# Designing a minibinder for a pyridoxamine 5'-phosphate oxidase domain protein

The target is a pyridoxamine 5'-phosphate oxidase N-terminal domain-containing protein from the Terrabacteria group.

Target sequence: MLIPLSHQALLDGPYWAALTTVMPDGQPQTTPVWCNIEGDFVMVNTMRGFRKEKNMRANPRVTLLVYDPRNPFRNIEVRGEVVEMTETGAVEHNDRLAQLYLGNPAAHFFGDAIPAALAVKFQPVKVSIKPLHVRVEG

Starting binder: MTEREKADEVMVAMVDALENGRFAEVRRLLRGARRRAETSPDSDPWRRLLFGFGFFADSYDFDLDDEDD

None of these binders has been made or tested, and all structures and binding effects are computed predictions.

Round 1. What happens when the starting binder receives the mutations D8A+E19G+R48Y? Prediction: affinity is lower. In the binder's first helix, D8 lies against target P115 and E19 forms a salt bridge with target K121; in its third helix, R48 hydrogen bonds to the backbone of target D112. The mutant cannot be placed reliably, so its contacts are unknown. Glycine cannot make the salt bridge and tends to weaken a helix, but any of the mutations could contribute. The starting binder remains the parent sequence, the best design so far.

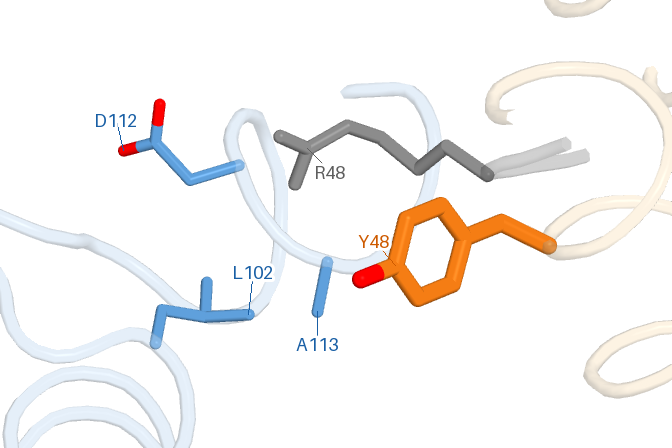
R48Y near target L102, D112 and A113, with the old side chain in gray, the new one in orange and target residues in blue. The close-ups each come from a single predicted structure, whose polar contacts are dashed; a bond that most other predictions lack is treated as absent in the text.

Round 2. How does M11R+G52Q+D58G compare with the parent sequence? Prediction: affinity is much lower, and the mutations are dropped. Binder M11, in the first helix, rests on a nonpolar target patch of I114, P115 and L118. In the third helix, G52 grazes target I114 and D58 meets target T31. The new complex is too uncertain to interpret, though a charge on that patch and a larger residue in glycine's place are both plausible costs.

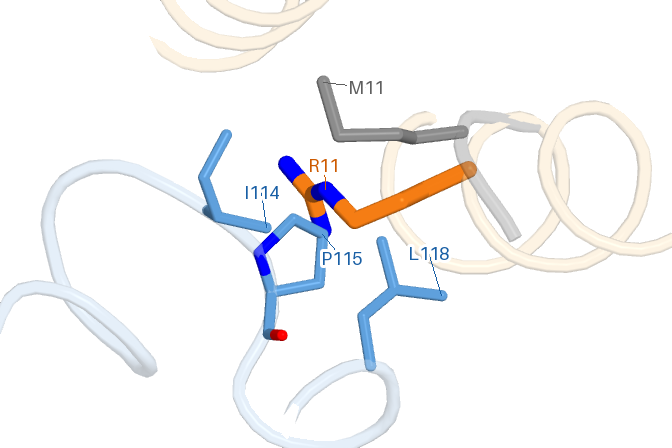
M11R beside target I114, P115 and L118, with the variant laid onto the earlier design's pose.

Round 3. What does D8K+E19A+F56V do? Prediction: it lowers affinity, so the parent sequence stands. Binder F56, in the third helix, nestles among target F50, I114, L118 and F122, a hydrophobic cluster that valine is probably too short to span. The binder also reverses its charge beside target P115 and gives up the acid facing target K121. No dependable binding mode emerges to help separate these effects.

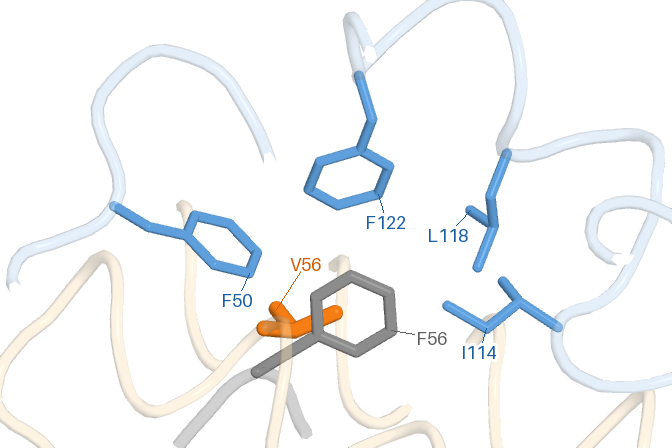
F56V among target F50, I114, L118 and F122.

Round 4. What is the effect of D58P+S59E, at the end of the binder's third helix? Prediction: affinity is much higher, and this becomes the parent sequence. P58 touches target T31, as D58 did. Where S59 contacted only target F50, E59 lies against F50 and K52, hydrogen bonds to the backbone of R51 and K52, and forms a salt bridge with K52. A carboxylate suits this part of the target, where a helix offers both backbone NH groups and positive charge. These bonds probably explain much of the gain, although proline may help by stiffening the binder.

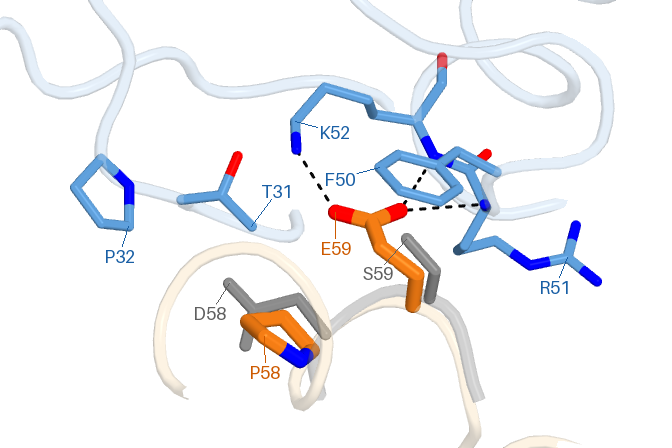
D58P+S59E with target T31, P32, F50, R51 and K52.

Round 5. Where does F55H+Y60V leave the binder? Prediction: with far lower affinity, so neither mutation is kept. Binder F55, in the third helix, sits against target M47, F50, F109 and I114, whereas the smaller, more polar H55 only brushes P32, F50 and K52. In the following binder loop, V60 loses the contact Y60 had with target F50. The binder settles differently: V12 and V15 reach target P115 and K121, but F56 leaves L118, P58 leaves T31, and E59 loses its bond to the K52 backbone. Removing both large rings probably unseats it.

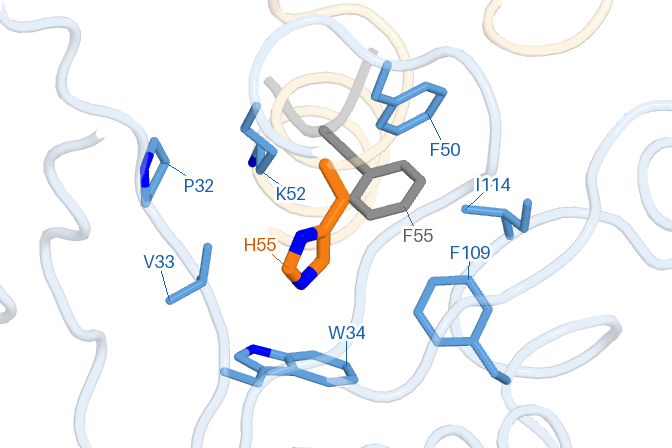
F55H with target P32, V33, W34, F50, K52, F109 and I114.

Round 6. How does R4Q+D8Q+E59L fare? Prediction: affinity falls steeply, and the parent sequence is retained. In the parent, R4 of the first helix hydrogen bonds to the backbone of target G111, and D8 touches target P115. The mutant's placement is unreliable, but leucine cannot supply the hydrogen bonds or salt bridge that E59 makes at target R51 and K52, which makes it a likely culprit.

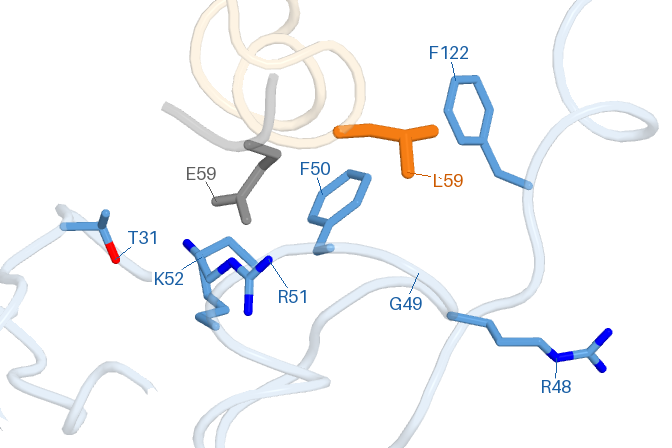
E59L with target T31, R48, G49, F50, R51, K52 and F122.

Round 7. What follows from M11I+F55M+E59F? Prediction: a much lower affinity, and the set is discarded. No trustworthy complex is obtained. Binder position 11, by target P115, stays nonpolar but becomes branched near the backbone, while position 55 trades the flat ring against target M47, F50, F109 and I114 for a flexible chain. Phenylalanine at 59 has no acid for target K52, and added hydrophobicity seems unable to replace it.

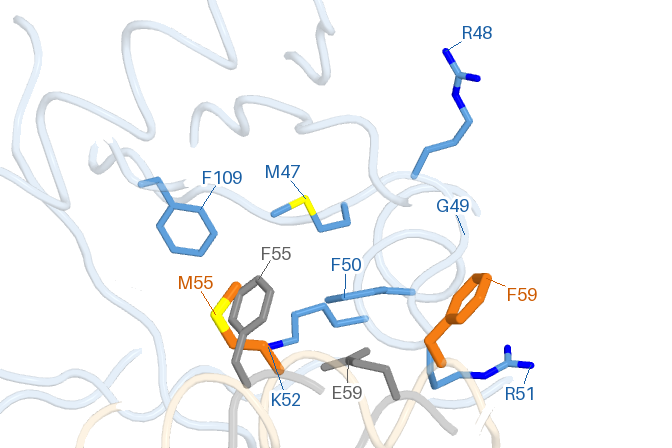
F55M+E59F with target M47, R48, G49, F50, R51, K52 and F109.

Round 8. Is affinity higher or lower with E19K+F56Y+E59M? Prediction: far lower, leaving the parent sequence in place. Binder K19 puts a positive charge where an acid paired with target K121, Y56 adds a hydroxyl to the ring that sat in the target's hydrophobic cluster, and M59 removes the partner of target K52. Each could hurt, and the modelled arrangement is too doubtful to show which does.

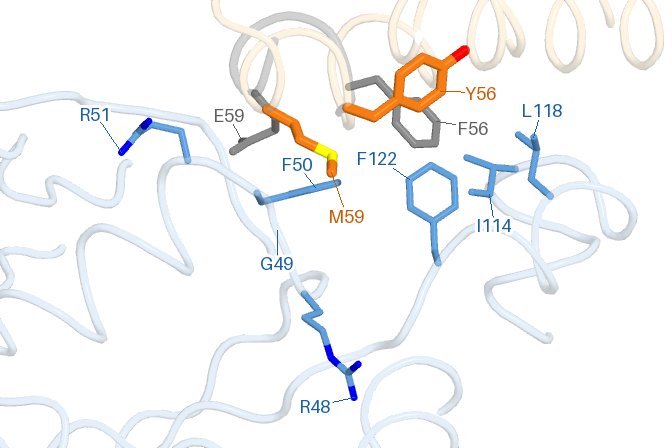
F56Y+E59M with target R48, G49, F50, R51, I114, L118 and F122.

Round 9. What comes of V15G+P58E+E59K? Prediction: affinity is sharply lower, and the mutations are set aside. Binder V15, in the first helix, touches target L118 and F122; glycine loses both. E58 leaves target T31 for F50 and a salt bridge with K52, while K59 turns to target F50, K121 and F122, bonding to the K121 backbone. The binder repositions, with F55 reaching target F122 and F56 losing F50 and I114. A salt bridge to K52 alone is apparently not enough to preserve the fit.

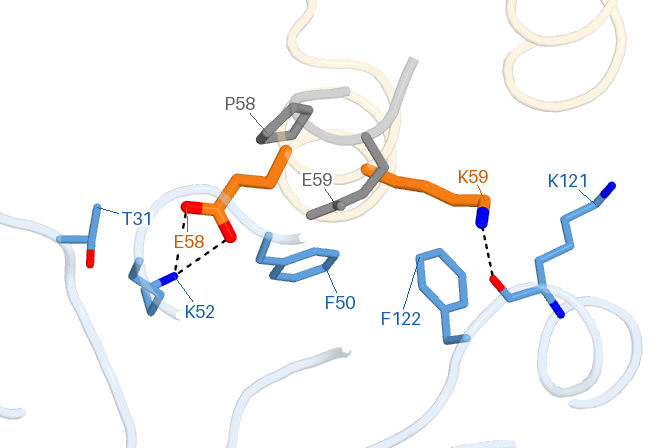
P58E+E59K with target T31, F50, K52, K121 and F122, the old binder laid onto the new pose.

Round 10. How does the binder respond to F55Q+E59T? Prediction: its affinity is much lower, so the parent sequence continues. Q55 hydrogen bonds to target K52 in place of the ring's hydrophobic contacts. T59 touches target G49 and bonds to its backbone, giving up R51 and K52. Binder V12, V15 and F51 gain target P115, K121 and P32 respectively, but F56 loses I114 and L118, and P58 loses T31. The new polar bonds seem a poor exchange for a buried ring and a charge pair.

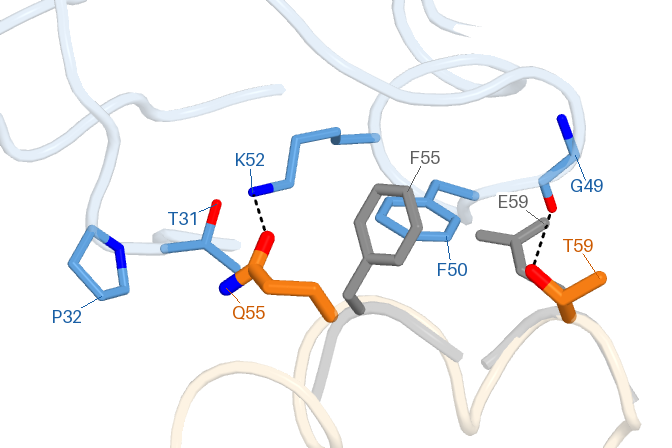
F55Q+E59T with target T31, P32, G49, F50 and K52, the old binder laid onto the new pose.

Round 11. What about R48L+E59K? Prediction: affinity drops a long way, and the pair is not kept. Binder R48 only skims target D112 and A113 in this parent, and L48 settles against A113. K59 again abandons target R51 and K52, plausibly through charge repulsion, and lies by F50 and F122 while bonding to the K121 backbone. Binder V15 exchanges target F122 for K121, E19 presses against K121, and P58 loses T31. The charge reversal is the likelier cause.

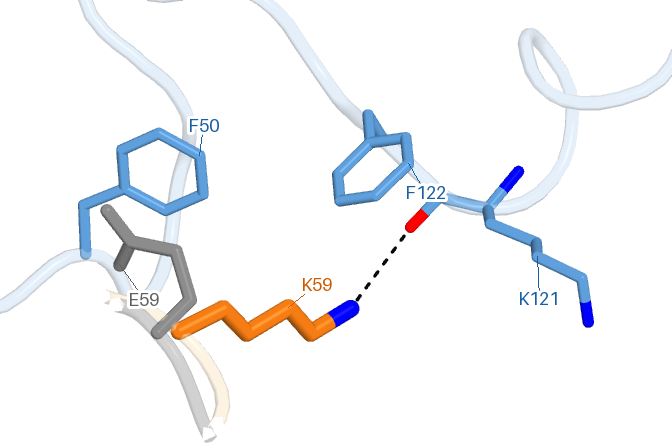
E59K with target F50, K121 and F122, the old binder laid onto the new pose.

Round 12. What is the result of E19N+F56L? Prediction: far lower affinity, and the parent sequence is unchanged. Binder N19 hardly reaches target K121, the former salt bridge partner. L56 keeps target F50 and F122 but misses I114 and L118, and its neighbour F55 trades target M47 and F50 for W16 and W34. Leucine appears to fill the cluster less well than phenylalanine, though the shorter residue at 19 may share the blame.

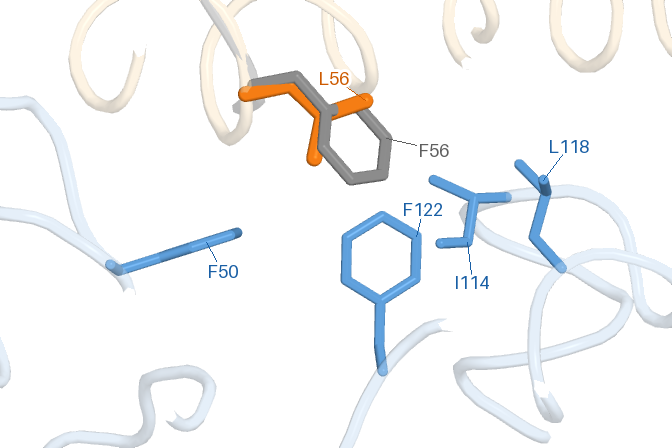
F56L among target F50, I114, L118 and F122.

Round 13. How does R4L+E59M affect binding? Prediction: affinity is much lower, and both mutations are dropped. Binder L4 loses the hydrogen bond to target G111. M59 still lies against target F50 and K52, but without the backbone bonds or salt bridge, and binder F56 and P58 lose target L118 and T31. Since methionine occupies much the same place as glutamate, the carboxylate itself seems to matter, although the loss of R4 may also count.

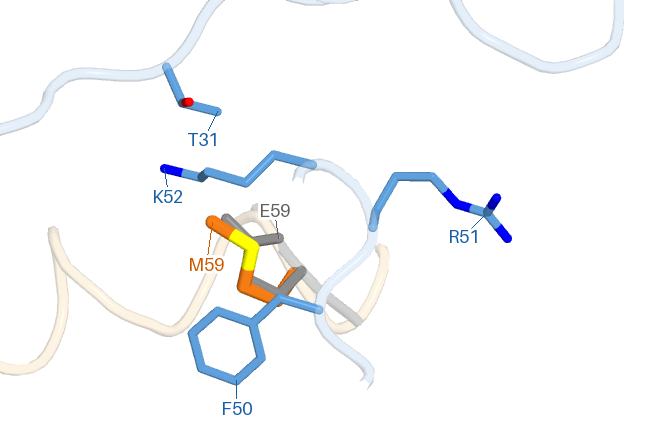
E59M with target T31, F50, R51 and K52.

Round 14. What does M11L+E19Q+F55Y bring? Prediction: higher affinity, making this the new parent sequence. Binder L11 retains the contact with target P115, and Y55 keeps the ring against target M47, F50, F109 and I114. Q19 hydrogen bonds to target K121, while binder D16, about a helical turn away, takes over the salt bridge. The hydrophobic fit survives and K121 gains a partner, which may explain the improvement, but no single mutation can be credited.

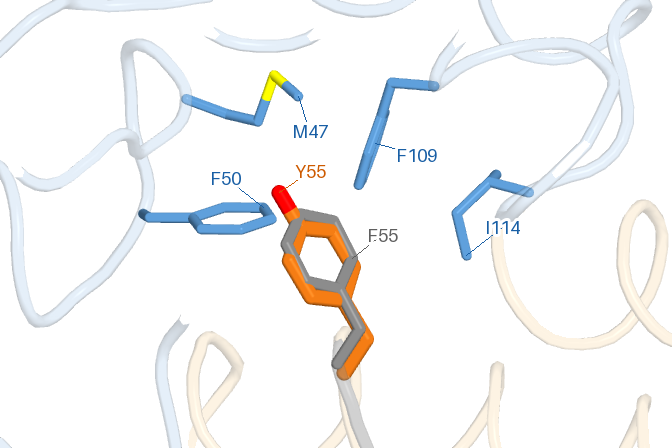
F55Y with target M47, F50, F109 and I114.

Round 15. How does Q19W+E59D+Y60L measure up? Prediction: affinity is lower, so the parent sequence holds. Binder W19 rests on target F122 instead of bonding to K121, and L60 still touches target F50. D59 preserves the glutamate's interactions and adds a backbone-to-backbone hydrogen bond with target R51, which also forms a salt bridge with binder D61. Binder P58 loses a backbone hydrogen bond to target Q29. With gains alongside losses, the contacts do not clearly explain the decline.

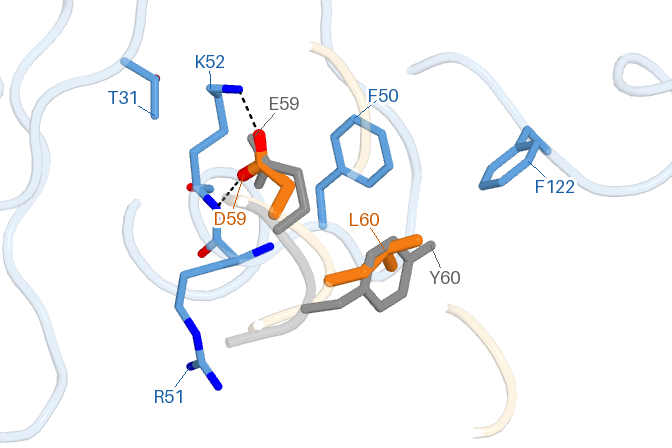
E59D+Y60L with target T31, F50, R51, K52 and F122.

Round 16. What does E9A+R47F do to affinity? Prediction: it stays about the same, and the parent sequence is kept. These binder positions, in the first and third helices, make no lasting contact with the target before or after, which probably explains why removing their charges matters so little.

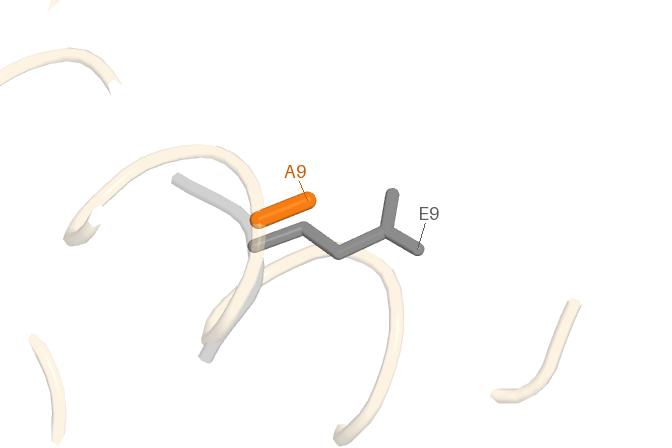
E9A, with no target residue close enough to be drawn.

Round 17. What is the outcome of D16E+D61G+L64P? Prediction: affinity is essentially unchanged, and the mutations are not adopted. Binder loop positions 61 and 64 have no consistent target contact in either version. E16 loses the salt bridge to target K121, and binder Q19 loses its hydrogen bond there too. This suggests that the bonds to K121 contribute little, and casts doubt on them as the explanation for round 14.

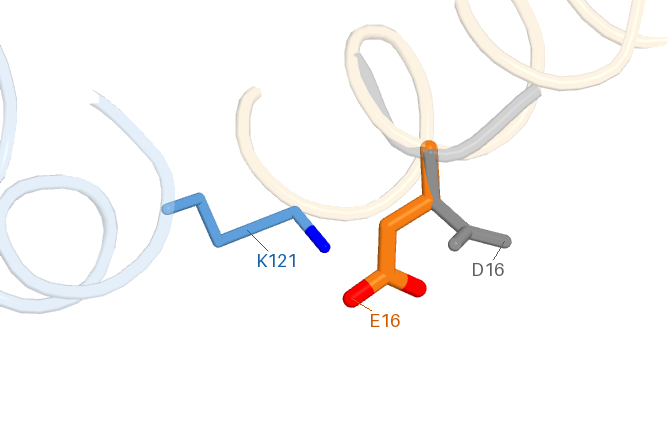
D16E near target K121.

Round 18. How does N20Q+F23N compare? Prediction: affinity is about level with the parent sequence, which is retained. Neither binder position, in the first and second helices respectively, engages the target with the old or new residue, so even swapping a ring for an amide appears to be tolerated.

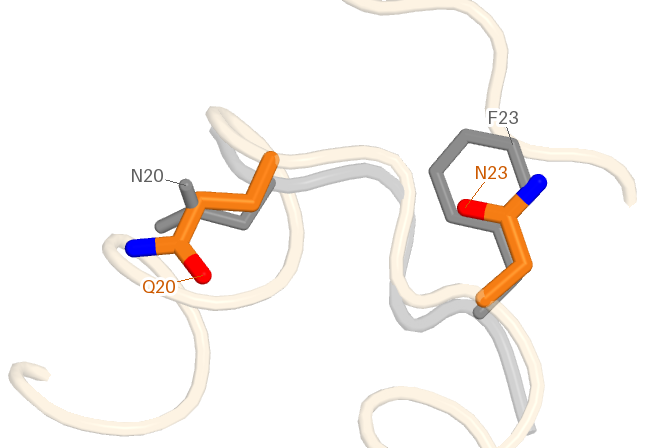
N20Q+F23N, with no target residue close enough to be drawn.

The best design overall comes from round 14 and carries M11L+E19Q+F55Y+D58P+S59E. Its predicted affinity is much higher than the starting binder's, and its interface is modelled with confidence.

Final binder: MTEREKADEVLVAMVDALQNGRFAEVRRLLRGARRRAETSPDSDPWRRLLFGFGYFAPEYDFDLDDEDD

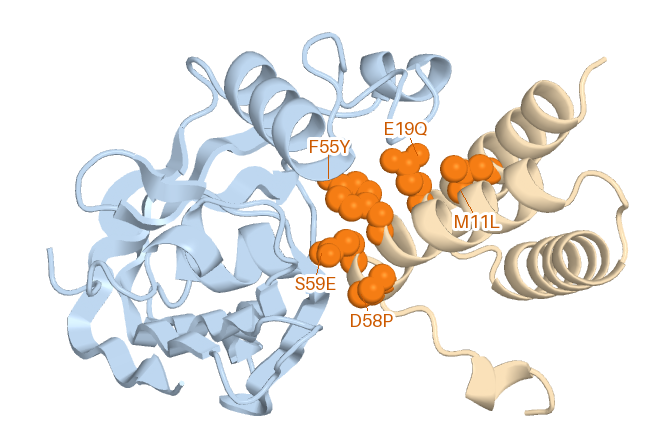
The whole final complex, with the target in pale blue, the binder in pale orange and side chains that differ from the start as orange spheres.

For this target, the predictions favor an acid beside a pair of aromatic rings on the binder's third helix. Glutamate at 59 meets the target's R51 and K52 backbone and the K52 charge; aspartate makes similar contacts, though in a design with lower predicted affinity. Tyrosine or phenylalanine at 55 covers target M47, F50, F109 and I114, and phenylalanine at 56 fits among F50, I114, L118 and F122. Around them, binder P58 meets target Q29 and T31, Y60 meets F50, F51 meets W16, and R48 bonds to the D112 backbone.

On the first helix, the predictions favor nonpolar L11, V12 and V15 against target P115, L118 and F122. Polar partners for target K121 appear optional, and binder positions 9, 20, 23, 47, 61 and 64 tolerate the changes made in rounds 16 to 18. Since mutations always came in groups, individual roles remain inferences. The predictions argue most consistently against a neutral or positive residue at 59, a smaller or non-aromatic side chain at 55, and the replacements tried for F56.